# A nanobody against the FlgA C-terminal domain protein of Leptospira interrogans

The surface this nanobody covers combines an acidic loop, neighbouring strands with both charged and hydrophobic side chains, and a stretch of helix. It belongs to the flagella basal body P-ring formation protein FlgA C-terminal domain-containing protein of Leptospira interrogans. All structures and binding effects described here are computed, not measured in a laboratory.

Target sequence: MHIDWTIKDSKHEKVLSTFRIFSKGRDFIPEAVVRSVSKILASIPPSGSVLKVKDEDLIVNVGALDGLKKGSKIQIYNSSGKSGEATIEEIDYFLSRAVPDNGINGLKTISEGDRIFWKR

Starting nanobody: EVQLVESGGGVVQPGGSLRLSCAASGFTLSIYRTYWYRQAAGIERELIARIFPSGSTDYVDSVKGRFTISRDNSENTMYLQMNSLRAEDTGLYYCAKPLSTYPGDFDKIWGQGTLVTVSS

Residues are numbered sequentially along each chain, without an antibody numbering scheme. Each mutant is built on and compared with the template, the best design so far.

## CDR3 and CDR2 along the strands and helix

The first mutant carries Thr101Asp, at a CDR3 position that only grazes target Glu90. The prediction is a large gain in binding, and the mutant becomes the template.

Asp101 also only grazes Glu90. Elsewhere, binder Phe106 gains contact with target Glu56 and Asp57, binder Asp61 adds a backbone hydrogen bond to target Asn105, and binder Tyr37 loses its bond to Glu56. The benefit may be indirect, through the way CDR3 settles.

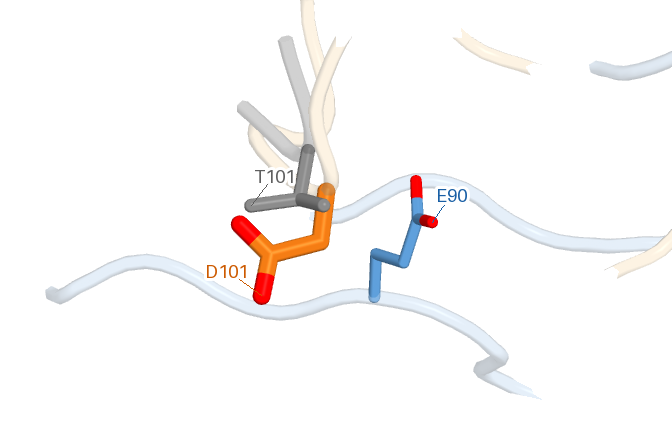
Thr101Asp beside target Glu90, with the old side chain in gray, the new one in orange and the target residue in blue. The close-ups each come from a single predicted structure, whose polar contacts are dashed; the text goes by what most predictions agree on, which may be fewer bonds.

Tyr59Lys changes a CDR2 residue whose backbone hydrogen-bonds to target Asn105. Once it is made, the binder is expected to grip about as tightly as the template, which stays. Lysine keeps the bond, which needs no particular side chain, and the lost contact between binder Val60 and target Ile104 appears to cost little.

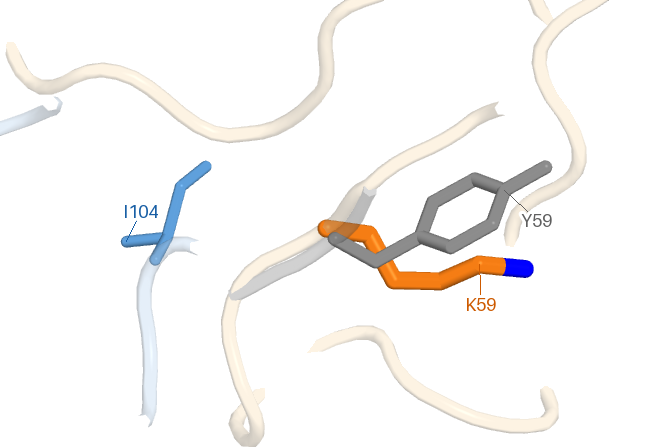
Tyr59Lys, shown with target Ile104.

Phe52Trp, Ser100Leu and Tyr102Phe come together. Binder Phe52 rests against target Val99 and Tyr102 against target Asp92, while Ser100 has no steady partner. In the model the combination seems highly unfavorable to binding, and it is dropped. No reliable bound arrangement emerges. Tryptophan may be too bulky here, but the three effects cannot be separated.

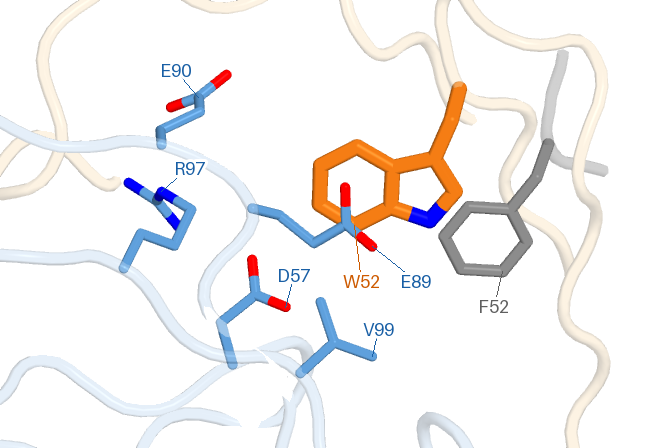
Phe52Trp among target Asp57, Glu89, Glu90, Arg97 and Val99.

The binder is next altered by Phe52Arg, Pro103Glu and Lys108Tyr. Its Phe52 touches target Val99, its Pro103 lies against target Glu90, Ile91, Asp92, Ser96 and Arg97, and its Lys108 forms a salt bridge with target Glu56. The predicted grip is greatly loosened, and the mutant cannot be placed with confidence. Trading a rigid proline for a negative charge beside acidic residues is one plausible cause.

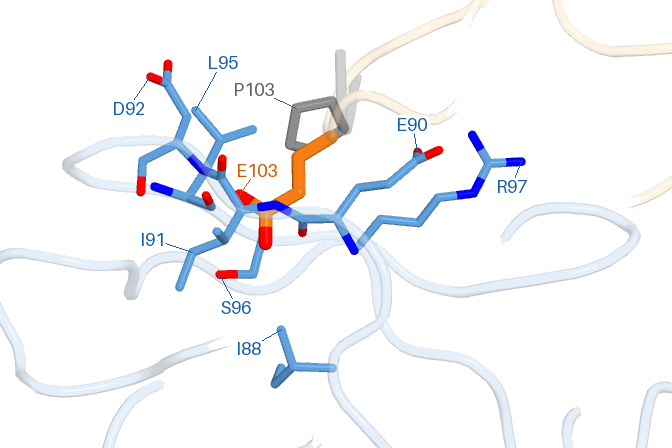
Pro103Glu laid onto the template's pose, with target Ile88, Glu90, Ile91, Asp92, Leu95, Ser96 and Arg97.

## CDR1 and CDR2 at the acidic loop

Tyr35Phe removes the hydroxyl from a CDR1 residue that both touches and hydrogen-bonds to target Glu56. The computed verdict is stronger binding, and the substitution joins the template.

The ring still lies against Glu56, which now forms salt bridges with binder Arg33 and Arg50. Removing the hydroxyl probably frees the carboxylate to pair with the arginines, so giving up a hydrogen bond can pay when charged partners are close.

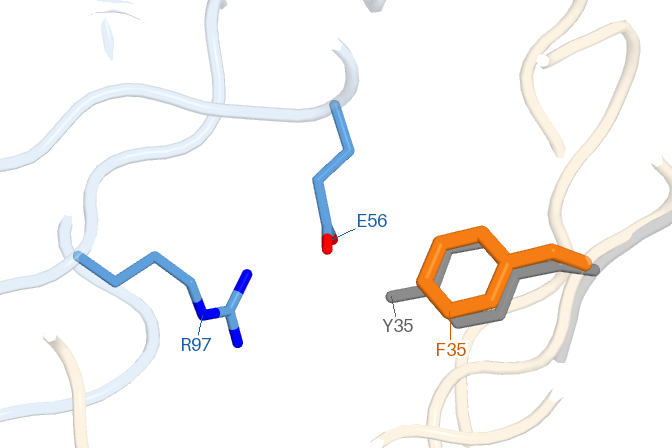
Tyr35Phe beside target Glu56 and Arg97.

Arg50Leu replaces a CDR2 arginine that forms salt bridges with target Glu56 and Asp57, hydrogen-bonds to the Glu56 backbone, and touches Glu56 and Ile104. With this change, the binder is predicted to hold more loosely than the template. Leucine keeps only the Ile104 contact, and a short hydrocarbon presumably has little to offer the acidic loop.

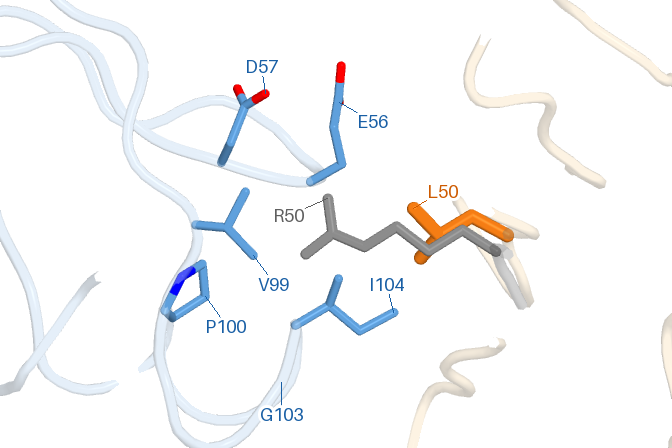
Arg50Leu with target Glu56, Asp57, Val99, Pro100, Gly103 and Ile104.

Arg33Glu reverses the charge of a CDR1 residue that pairs with target Glu56 and lies against target Arg97 despite their like charges. The reversal appears unfavorable to modelled binding, so Arg33 stays.

Glu33 gains a salt bridge to Arg97 but sits near target Asp57 and Glu89, while binder Arg50 loses its Glu56 bridge and Ile104 contact. The acidic surroundings seem to outweigh the new pairing.

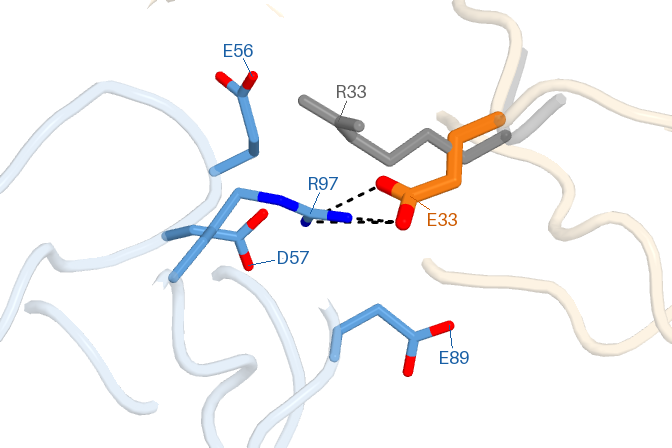
Arg33Glu among target Glu56, Asp57, Glu89 and Arg97.

## The acidic loop and its hydrophobic neighbours

Leu29Ile, Asp58Glu and Gly104Ala alter all three CDRs. Binder Leu29 has no steady contact, Asp58 touches target Gly103 and Ile104 and hydrogen-bonds to the latter's backbone, and Gly104 brushes target Ile59. The computed grip tightens, and all three enter the template.

Ile29 still has no steady partner, Glu58 keeps the packing without the hydrogen bond, and Ala104 meets target Leu95. The added methyl may supply hydrophobic contact and stiffen CDR3, but no mutant isolates its contribution.

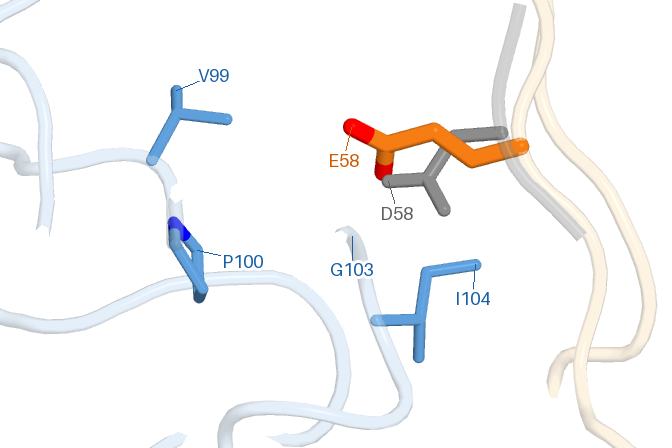
Asp58Glu with target Val99, Pro100, Gly103 and Ile104.

Phe106Leu replaces a CDR3 ring that lies among target Lys54, Glu56, Asp57, Ile59 and Arg97. The prediction is much weaker binding. Leucine loses Asp57 and Arg97, and binder Pro103 loses target Leu95. New contacts from binder Arg33 and Val60 apparently cannot make up for a broad, flat ring that spans the site.

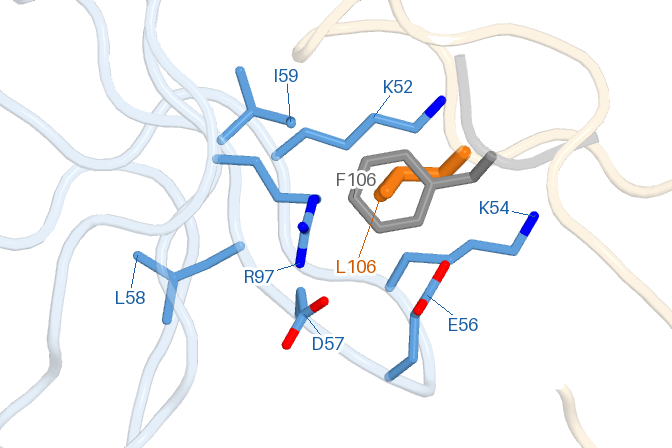
Phe106Leu among target Lys52, Lys54, Glu56, Asp57, Leu58, Ile59 and Arg97.

Arg50His changes the binder arginine that engages target Glu56, Asp57 and Ile104. With histidine in place, the expected grip is far looser than the template's. Only the Ile104 contact survives at this position, and binder Arg33 switches its salt bridge from Glu56 to Asp57. Histidine, shorter and mostly neutral, probably cannot reproduce arginine's hold on the loop.

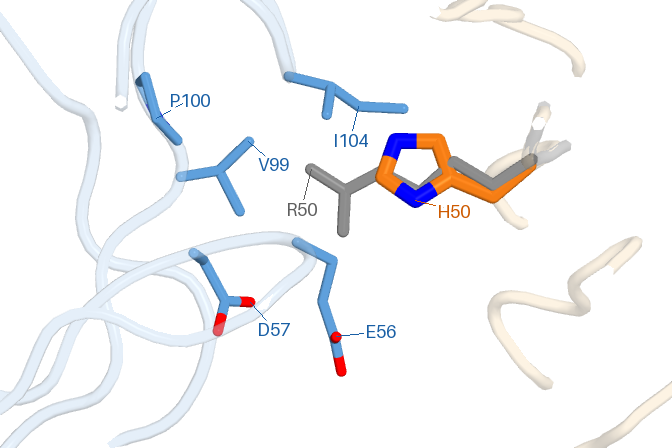
Arg50His with target Glu56, Asp57, Val99, Pro100 and Ile104.

## The CDR2 backbone and the CDR3 face

Tyr59Phe removes the hydroxyl from the binder residue whose backbone bonds to target Asn105. It seems to matter little for predicted binding, and the template keeps tyrosine. The bond persists, as it does with lysine, which suggests that this position works through its main chain.

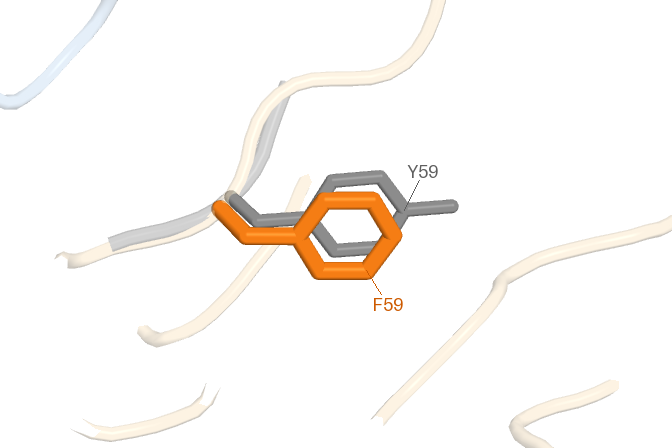
Tyr59Phe, with no target residue close enough to be drawn.

The binder next takes Arg33Gln, Tyr59Leu and Phe106Ile. In the template, Arg33 meets target Glu56 and Arg97, Tyr59 bonds to target Asn105, and Phe106 reaches from the acidic loop to target Ile59 and Arg97. The modelled grip is loosened.

Gln33 hydrogen-bonds to target Asp57, Leu59 keeps the backbone bond, and Ile106 touches only target Lys52 and Lys54. Binder Arg50 also loses its Glu56 bridge. Positions 33 and 106 are the likelier causes, though the contacts do not explain why the loss is milder than with Phe106Leu alone.

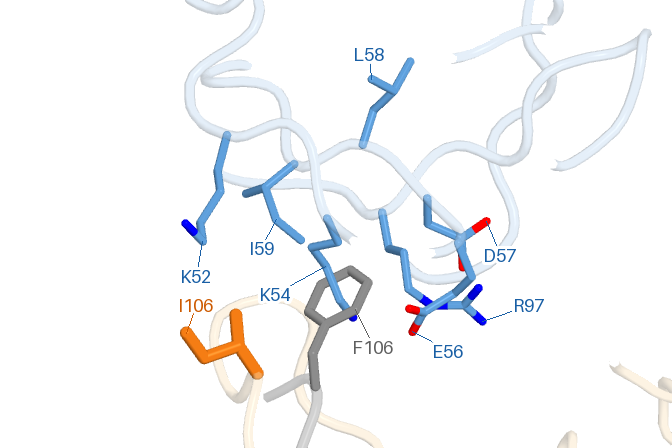
Phe106Ile among target Lys52, Lys54, Glu56, Asp57, Leu58, Ile59 and Arg97.

Phe35Tyr, Ala104Ile and Phe106Arg respectively restore the hydroxyl beside target Glu56, enlarge the residue touching target Leu95, and replace the ring beside target Lys54 and Arg97. The calculation gives a large drop in binding, with no dependable model of the complex. Arg106 may be repelled by those basic residues, but crowding at binder position 104 and the restored hydroxyl could also contribute.

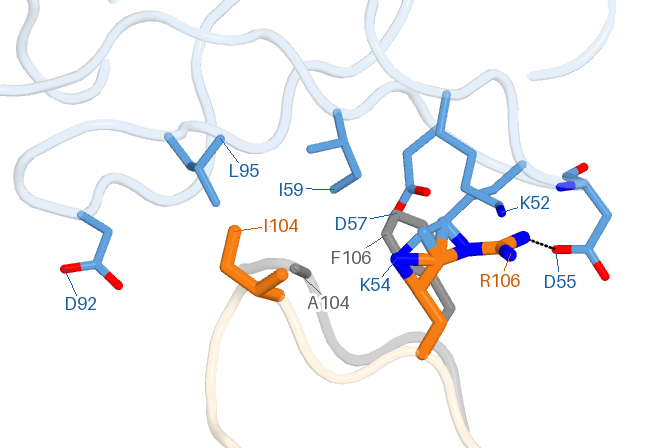
Phe106Arg and Ala104Ile with target Lys52, Lys54, Asp55, Asp57, Ile59, Asp92 and Leu95.

Phe52Val, Asp101Arg and Pro103Asp change binder residues that respectively touch target Val99, graze target Glu90, and nestle against target Glu90, Ile91, Leu95, Ser96 and Arg97. This mutant is predicted to hold far more loosely than the template, and its placement is too uncertain to give contacts. As with Pro103Glu, an acid in place of proline is suspect, but neither substitution is tested alone.

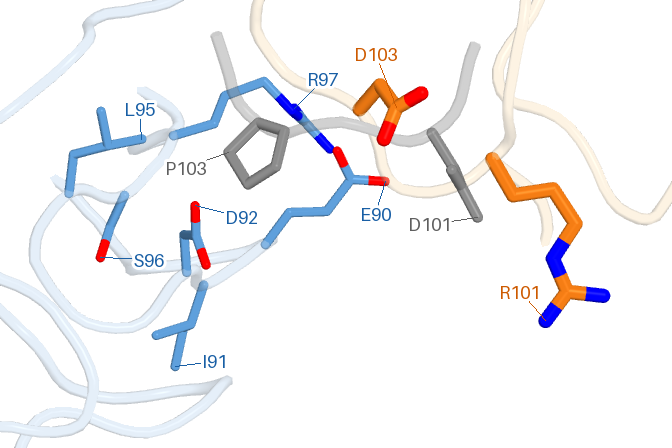
Pro103Asp and Asp101Arg laid onto the template's pose, with target Glu90, Ile91, Asp92, Leu95, Ser96 and Arg97.

## Around target Glu56, Asp57 and Arg97

Phe106Met puts a flexible side chain where the binder's ring meets target Lys54, Glu56, Asp57, Ile59 and Arg97. It appears strongly unfavorable to computed binding. Methionine loses Glu56 and Arg97, and binder Pro103 again loses target Leu95. Hydrophobicity alone seems insufficient, since leucine, isoleucine and methionine all miss Arg97.

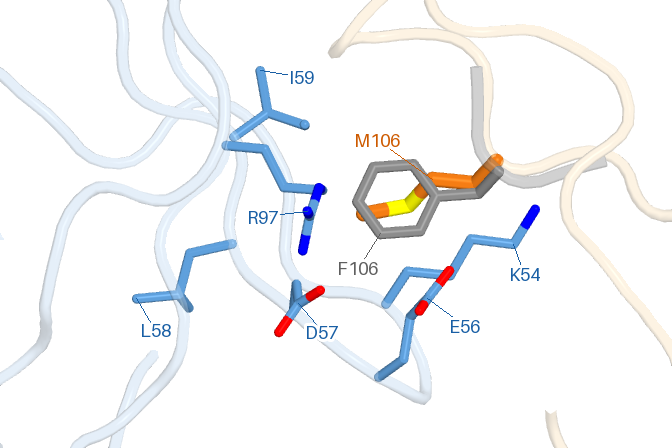
Phe106Met among target Lys54, Glu56, Asp57, Leu58, Ile59 and Arg97.

Arg50Lys keeps the positive charge on the binder residue that pairs with target Glu56 and Asp57 and touches target Ile104. The predicted grip is greatly weakened.

Lysine retains the salt bridges but loses the hydrogen bond to the Glu56 backbone and the packing against Glu56 and Ile104. Every replacement tried loses that bond and the Glu56 packing, so the guanidinium group's shape and hydrogen bonding probably matter beyond its charge. The contacts do not explain why leucine costs least.

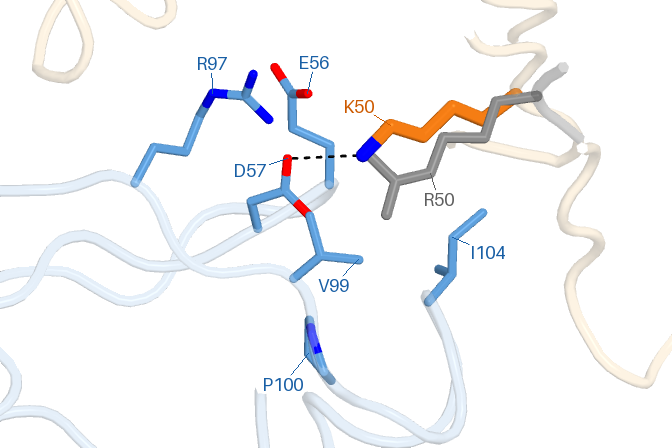
Arg50Lys with target Glu56, Asp57, Arg97, Val99, Pro100 and Ile104.

Asp101Tyr, Tyr102Pro and Phe106Arg all fall in CDR3, where Asp101 and Tyr102 skim target Glu90 and Phe106 lies against the acidic loop, Ile59 and Arg97 of the target. The prediction is a steep loss of binding, and no trustworthy bound structure results. Proline may distort CDR3, and arginine may again be a poor match for basic neighbours, but the cause remains unresolved.

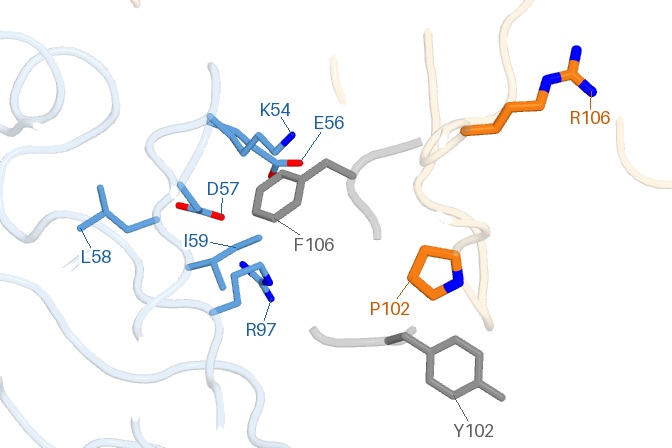
Phe106Arg and Tyr102Pro laid onto the template's pose, with target Lys54, Glu56, Asp57, Leu58, Ile59 and Arg97.

## The interface as a whole

The best design carries Leu29Ile, Tyr35Phe, Asp58Glu, Thr101Asp and Gly104Ala. It is predicted to bind far better than the starting nanobody, with moderate confidence in the modelled interface.

Final sequence: EVQLVESGGGVVQPGGSLRLSCAASGFTISIYRTFWYRQAAGIERELIARIFPSGSTEYVDSVKGRFTISRDNSENTMYLQMNSLRAEDTGLYYCAKPLSDYPADFDKIWGQGTLVTVSS

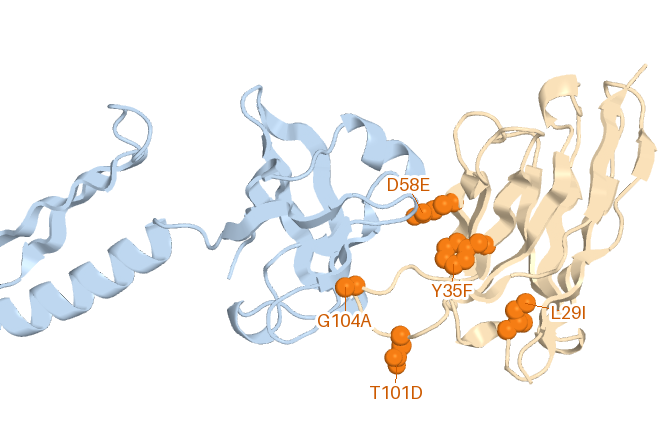
The final complex, with the target in pale blue, the binder in pale orange and the side chains that differ from the start as orange spheres.

The predictions favor a binder organized around target Glu56 and Asp57. That means arginine at binder positions 33 and 50, phenylalanine rather than tyrosine at 35, and phenylalanine at 106 to reach from the loop to target Arg97. Binder Lys108 adds a salt bridge to Glu56, though its value is not tested alone.

Along the strands, the models favor aspartate over threonine at binder position 101, despite its slight contact. Binder Phe52, Pro103 and Ala104 provide nonpolar packing, with support only from combined substitutions. At the helix, binder Leu47 and Glu58 cover target Ile104, and binder Asp61 engages target Asn105 and Lys108, although positions 47 and 61 are never varied. Binder position 59 tolerates lysine or phenylalanine.

The predictions argue against an acid at binder position 33 and, less conclusively, against an acid at 103 or arginine at 106. They are especially unfavorable to swaps that look conservative at the centre of the interface: lysine for Arg50, and leucine or methionine for Phe106.